# Side chain by side chain: a minibinder for an IPT/TIG domain

Target, an IPT/TIG domain-containing protein from a marine sediment metagenome: MAYTEITVQSPTIAGVIPTNAAATLSDGNRFINTGREFVMITNNGTVNPVVVTIPTPQTINNLTIQDPTVSVAKDGIIKIIGPFPPSIYNNPVGGTDENEVYVEYDQATDVLISVFRV

Starting binder, 93 residues: STDKEKAEAYLEKLKKKYGEDFEEKFYEFQGRLVRALKKSLPEMKERIKKLMKKYGASEEFLELAKANLKINFPDEPEKIERFEEVIEEIKND

This is the structural model for those sequences.
């Protein structure tokens, strides 16, 4: 499995121009998460909504938490998703891509992602 | 494309049959289906079986799912083949 890392951007009072990256289909994207991040998904596709899945690899009292899904409509719609409590969404400490969150898609053509921390 | 036309036709039929919240439920199913298809075959089968039960997946629902997979993953025919194989195994249980 391969997840392409997204650099987390921090807004300033002067403003930042968002840096968008292409969503990746092979497995998805990943970003470092402290609990203060949010994801911005832009669907510039013209055919289907993109269904974004945020895996929840942790369990709470041995209970599996269901991965949230978010549908982002076609034709330039933007959705902001978050925040991501680390106890639920972070990959386990000591494992692959620790302290990061995975973002997965059911299609990626003309789909953009950026990640911000406040 | 022919897959897009099929998907649109099935979607409209199912929206009329099952009501206005069908489209939201279908895309929830689709997202979870794609994640299930990344798992090993035993786990993939168990996840898809649970999804079919949770969403009440009819044959028309599953045909929509297959058409949508072809649209979204045109360069990954193995993904569709695995979906079809698992569905057939579940039907034979």
């Amino acid at each position: 499995m391969a997840y392409t890392e997204i650099t987390v951007q921090s807004p300033t009072i002067a403003g930042v121009i968002p840096t968008n990256a292409a969503a990746t289909l092979s497995d998805g994207n990943r970003f470092i998460n402290t609990g203060r991040e949010f994801v911005m998904i832009t669907n510039n596709g013209t055919v289907n909504p993109v269904v974004v899945t945020i895996p929840t690899p942790q369990t709470i009292n041995n209970l599996t938490i269901q991965d949230p899904t978010v549908s982002v409509a076609k034709d330039g719609i933007i959705k902001i998703i978050g925040p991501f409590p680390p106890s639920i969404y972070n990959n386990p400490v000591g494992g692959t891509d620790e302290n990061e969150v995975y973002v997965e898609y059911d299609q990626a053509t003309d789909v953009l992602i950026s990640v911000f921390r406040v | 494309s022919t897959d897009k036309e099929k998907a649109e036709a099935y979607l409209e039929k199912l929206k009329k049959k099952y009501g206005e919240d069908f489209e939201e439920k279908f895309y929830e199913f689709q997202g979870r289906l794609v994640r299930a298809l990344k798992k090993s075959l035993p786990e993939m089968k168990e996840r898809i079986k649970k999804l079919m039960k949770k969403y009440g997946a009819s044959e028309e629902f599953l045909e929509l799912a297959k058409a949508n997979l072809k649209i979204n993953f045109p360069d990954e025919p193995e993904k569709i083949e695995r979906f079809e194989e698992v569905i057939e195994e579940i039907k034979n249980d």

The site spans target strands and loops, with acidic D67, E104 and D106 near nonpolar V47, P49 and V51. The binder meets it mainly through helices 2 and 4. All structures and binding outcomes here are computed predictions, and none is measured. Each candidate makes swaps in the parent, the best binder so far.

## Candidate 1

Q: On helix 2, R35 forms salt bridges with target D67 and E104. Loop residue F73 rests on target L25 and D106, and nearby E76 grazes L25. With R35L, F73N and E76R, is the predicted binding stronger or weaker?

A: Far weaker, with no reliable pose. Losing the salt bridges is a plausible cause, though the swaps cannot be separated.

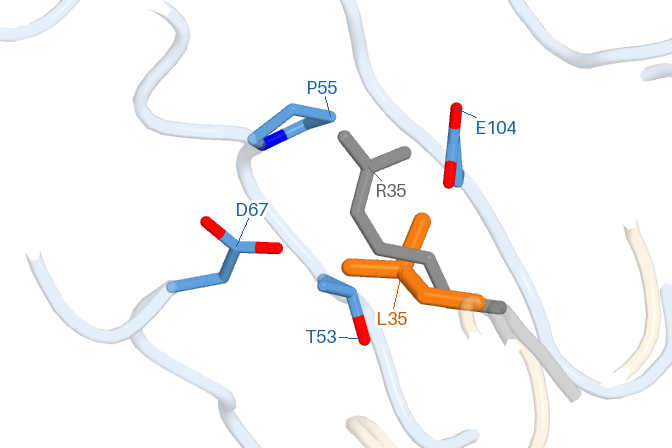
R35L near target D67 and E104, with the old side chain gray, the new one orange and target residues blue. Only one of the repeated predictions is pictured each time, with dashes for its possible hydrogen bonds; the text follows the consensus of the predictions, so the two can differ.

## Candidate 2

Q: Y27 on helix 2 lies against target P49 and V51, R35 holds its salt bridges, and N72 on helix 4 hydrogen-bonds to target N48 and D106. How would Y27I, R35W and N72Y shift predicted binding?

A: It would weaken greatly, leaving no dependable pose. Bulky rings may be poor substitutes for those polar links.

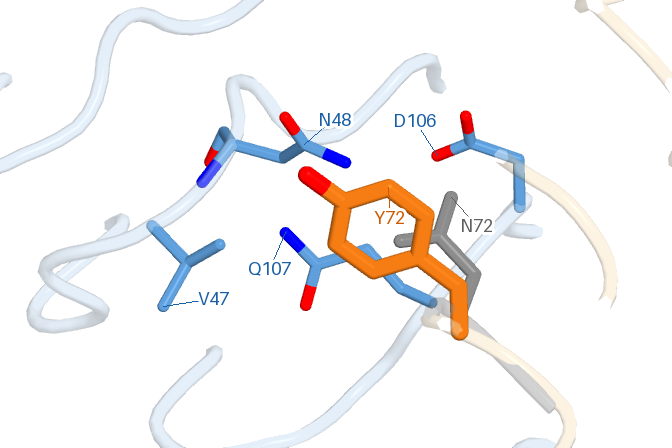
N72Y, overlaid on the parent's pose, near target N48, D106 and Q107.

## Candidate 3

Q: E28 on helix 2 only brushes target T69. Where does E28L land relative to the parent?

A: Far below it in predicted binding, and the binder cannot be placed with confidence. So faint a contact does not explain the drop.

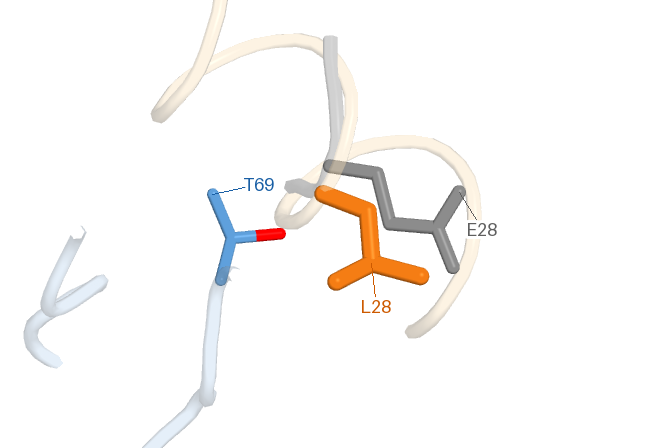
E28L beside target T69.

## Candidate 4

Q: Q30 on helix 2 sits against target D106. Does Q30K weaken or strengthen the predicted grip?

A: It strengthens it, and this becomes the parent. K30 forms a salt bridge with D106, so matching the acid with a positive charge probably drives the gain. Nearby, binder N72 trades a hydrogen bond to the D106 backbone for one to target Q107, and binder K38 loses its salt bridge to target E104.

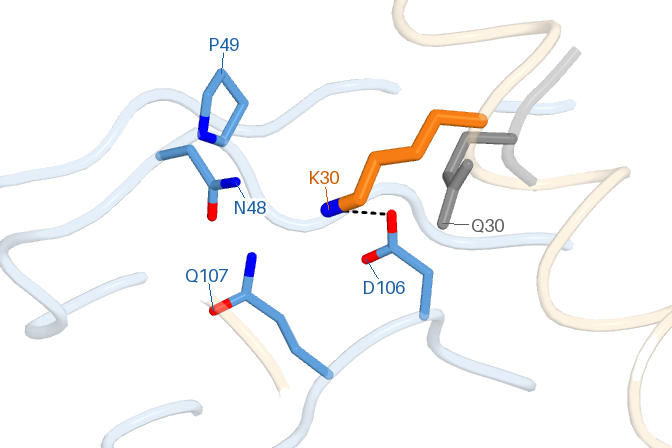
Q30K near target N48 and D106.

## Candidate 5

Q: N68 on helix 4 hydrogen-bonds to target N48. Is the N68F variant predicted to be a poorer binder?

A: Yes, a poorer one. F68 leans on N48 but cannot keep the hydrogen bond, and binder N72 loses its bond to target Q107. In this parent, the ring and new bonds from K30 to target N48 and P49 apparently fail to compensate.

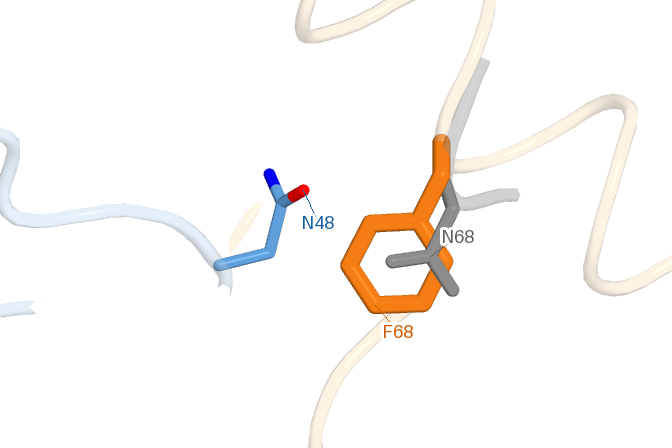
N68F beside target N48.

## Candidate 6

Q: E28 still grazes target T69, and N68 still bonds to target N48. Do E28R and N68A together help or harm predicted binding?

A: They harm it badly, and no trustworthy pose emerges. The charge reversal, the missing hydrogen bond or both could be responsible.

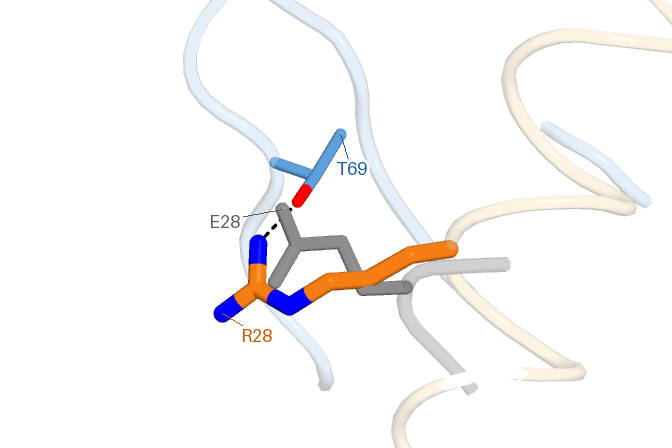
E28R beside target T69.

## Candidate 7

Q: G31 on helix 2 hardly reaches target V51 and D106, N68 bonds to target N48, and F73 now only skims target L25 and D106. Do G31A, N68F and F73L make a stronger or weaker predicted binder?

A: A far stronger one, and all three carry forward. A31 nestles against V51 and D106, F68 covers target V47 and N48, and L73 meets L25. Closer nonpolar packing is the likely reason, and alanine generally steadies a helix. N68F was unfavorable alone, so it either depends on its companions or is outweighed by them.

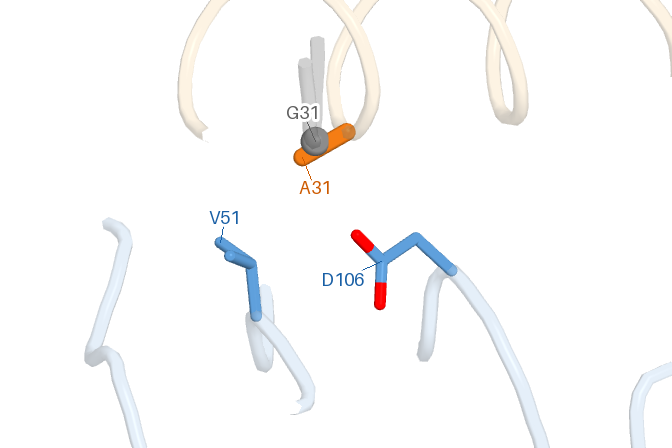
G31A beside target V51 and D106.

## Candidate 8

Q: Y27 now rests on target N48 and P49, and I71 on helix 4 touches target V47. How would Y27F with I71V shift predicted binding?

A: It would weaken. Both smaller residues keep their partners, while binder K4 loses a hydrogen bond to the target T46 backbone. Trimming a hydroxyl and a methyl group may loosen the fit.

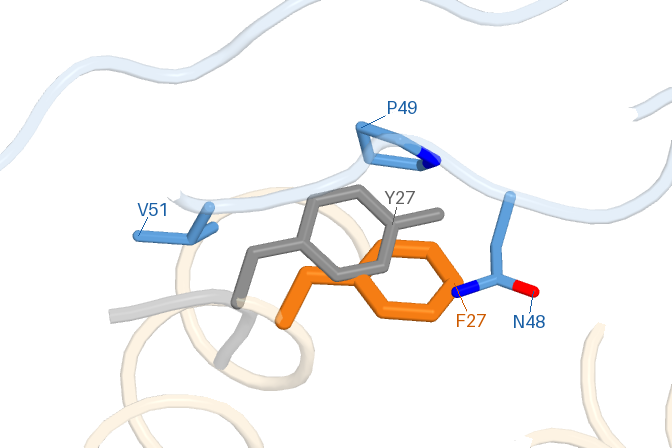
Y27F near target N48, P49 and V51.

## Candidate 9

Q: L73 lies against target L25. Where does the reversal L73F land in predicted binding?

A: Far below the parent. F73 also touches L25, so the contacts offer little explanation. This lone swap does show that leucine matters in this parent, perhaps because its shape fits better than a rigid ring.

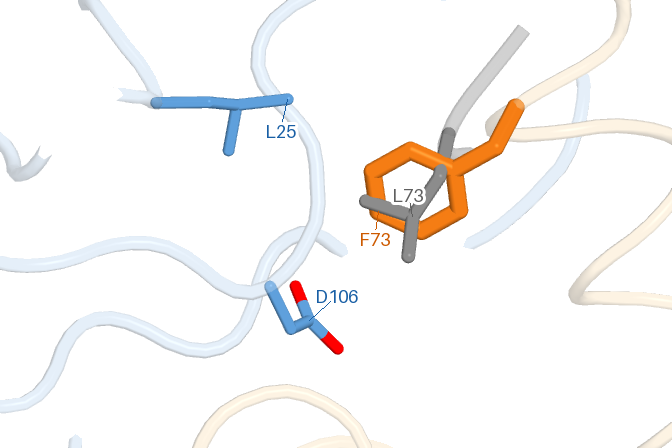
L73F near target L25 and D106.

## Candidate 10

Q: On helix 2, Y27 rests on target N48 and P49, R35 pairs with target D67 and E104, and K38 bonds to the target D27 backbone. Do Y27A, R35N and K38T weaken or strengthen the predicted grip?

A: They weaken it severely, with no convincing pose. Removing a ring and two positive charges probably strips away too much of the interface.

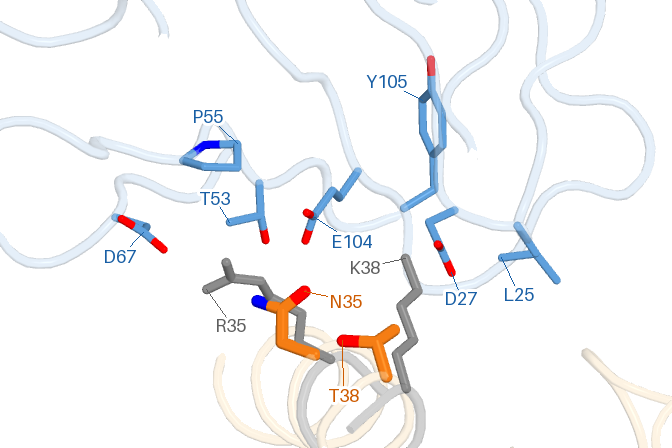
R35N and K38T, overlaid on the parent's pose, near target D27, D67 and E104.

## Candidate 11

Q: K38 lies along target D27 and hydrogen-bonds to its backbone. Is K38D predicted to be a poorer binder?

A: Yes. D38 puts a negative charge close to D27, and binder R35 loses its salt bridge to target D67. Repulsion from this acidic patch is the likely cause.

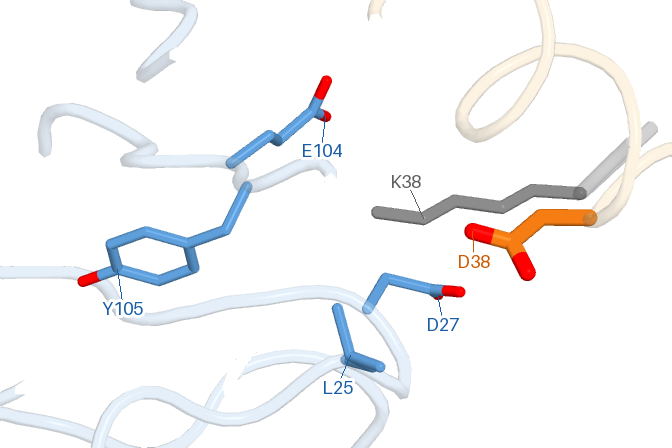
K38D near target D27 and E104.

## Candidate 12

Q: A31 fits against target V51 and D106. Does A31Y help or harm predicted binding?

A: It harms it greatly, and no pose is reliable. A space that suits a methyl group probably cannot hold tyrosine.

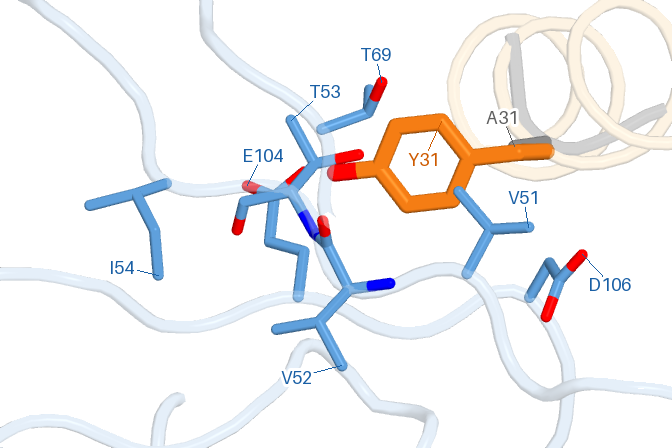
A31Y, overlaid on the parent's pose, near target V51, T53 and D106.

## Candidate 13

Q: E8 on helix 1 skims target T46, V47 and K74, while loop residue K39 has no lasting target contact. With E8L and K39F, is the predicted binding stronger or weaker?

A: Stronger, and both swaps join the parent. L8 reaches target V47, which binder F68 leaves, and F39 settles on target M1. Binder K38 also regains its salt bridge to target E104. Added nonpolar contact at the edges probably helps, though neither swap is tested alone.

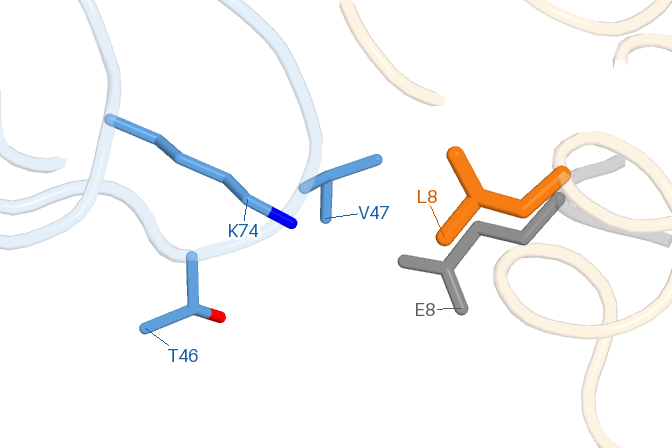
E8L near target T46, V47 and K74.

## Candidate 14

Q: R35 pairs with target D67 and E104, K38 engages target D27 and E104, and N72 bonds to target N48 and Q107. How would R35K, K38N and N72Q shift predicted binding?

A: It would fall steeply, with no credible pose. Position 38 loses its charge, and even the conservative swaps alter reach and hydrogen-bond geometry, so any of them may contribute.

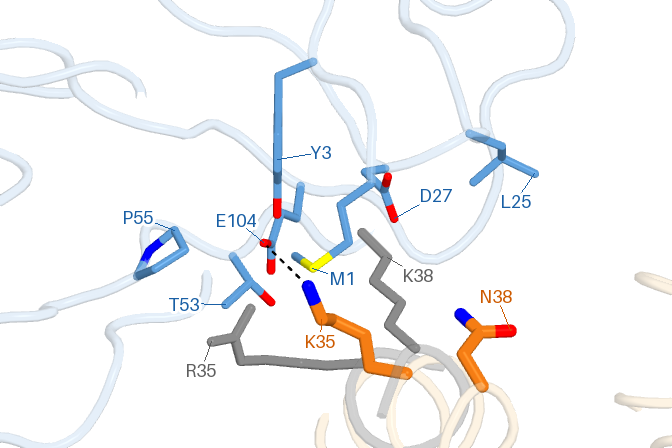
R35K and K38N near target D27, P55 and E104.

## Candidate 15

Q: A31 touches target V51 and D106, and L73 touches target L25. Where do A31G and L73F together land in predicted binding?

A: Below the parent. G31 makes only faint contact, F73 spreads over L25 and D106, and binder F39 leaves target M1. The drop is milder than for L73F alone in an earlier parent, hinting that the ring's cost depends on its surroundings.

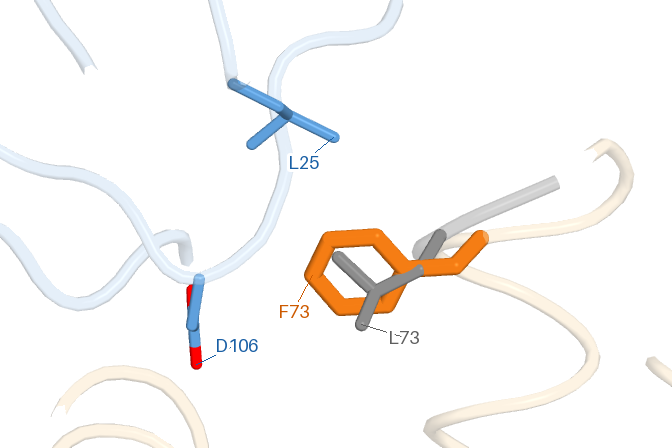
L73F near target L25 and D106.

## Candidate 16

Q: K4 on helix 1 rests on target V47, and E28 now hydrogen-bonds to target T69. Do K4E and E28V weaken or strengthen the predicted grip?

A: They strengthen it, and both are kept. E4 still touches V47, while V28 gives up the bond and only grazes T69. These contacts do not explain the gain, and E28L's earlier drop argues against simply favoring a nonpolar residue here.

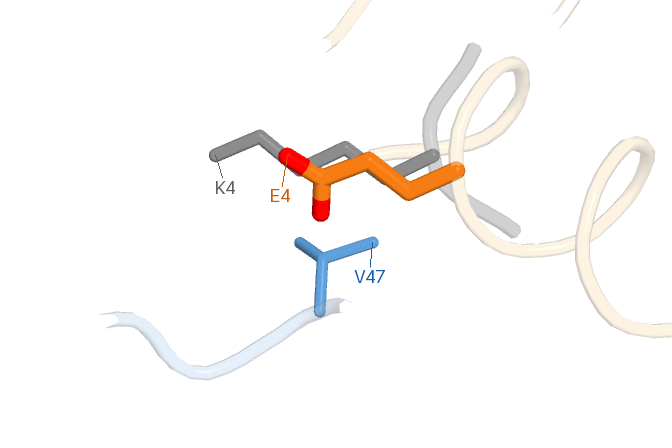
K4E beside target V47.

## What does this target want?

Candidate 16 is the best overall, predicted to bind far better than the start. It carries K4E, E8L, E28V, Q30K, G31A, N68F, K39F and F73L.

Final binder: STDEEKALAYLEKLKKKYGEDFEEKFYVFKARLVRALKFSLPEMKERIKKLMKKYGASEEFLELAKAFLKINLPDEPEKIERFEEVIEEIKND

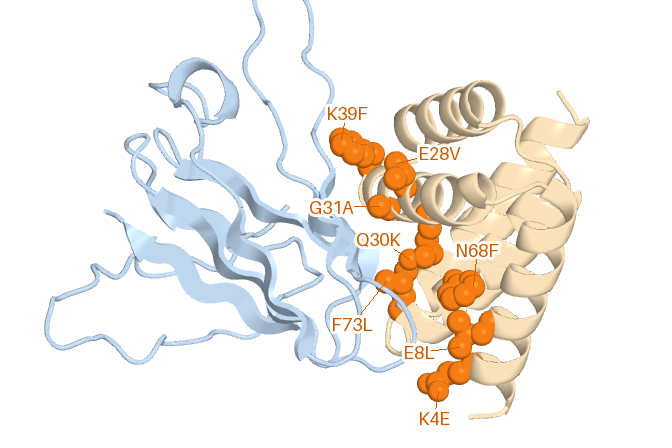
The final complex, with the target pale blue, the binder pale orange and side chains that differ from the start as orange spheres.

The predictions favor positive side chains on helix 2 facing the target's acids: K30 for D106, R35 for D67 and E104, and K38 for D27 and E104. Single swaps support the lysines, while R35 is only ever changed alongside other residues.

Around these charges, they favor a close fit: small A31 against target V51 and D106, V34 on target D106, Y27 on target N48 and P49, and leucine at 73 against target L25. Binder F39 on target M1, F68 on target N48 and polar N72 between target N48 and Q107 extend the interface, though their individual benefits are unproven.

The predictions disfavor an acid at binder position 38, a bulky residue at 31, and phenylalanine replacing L73. Position 28 calls for caution, since even a faint contact can accompany a large predicted effect.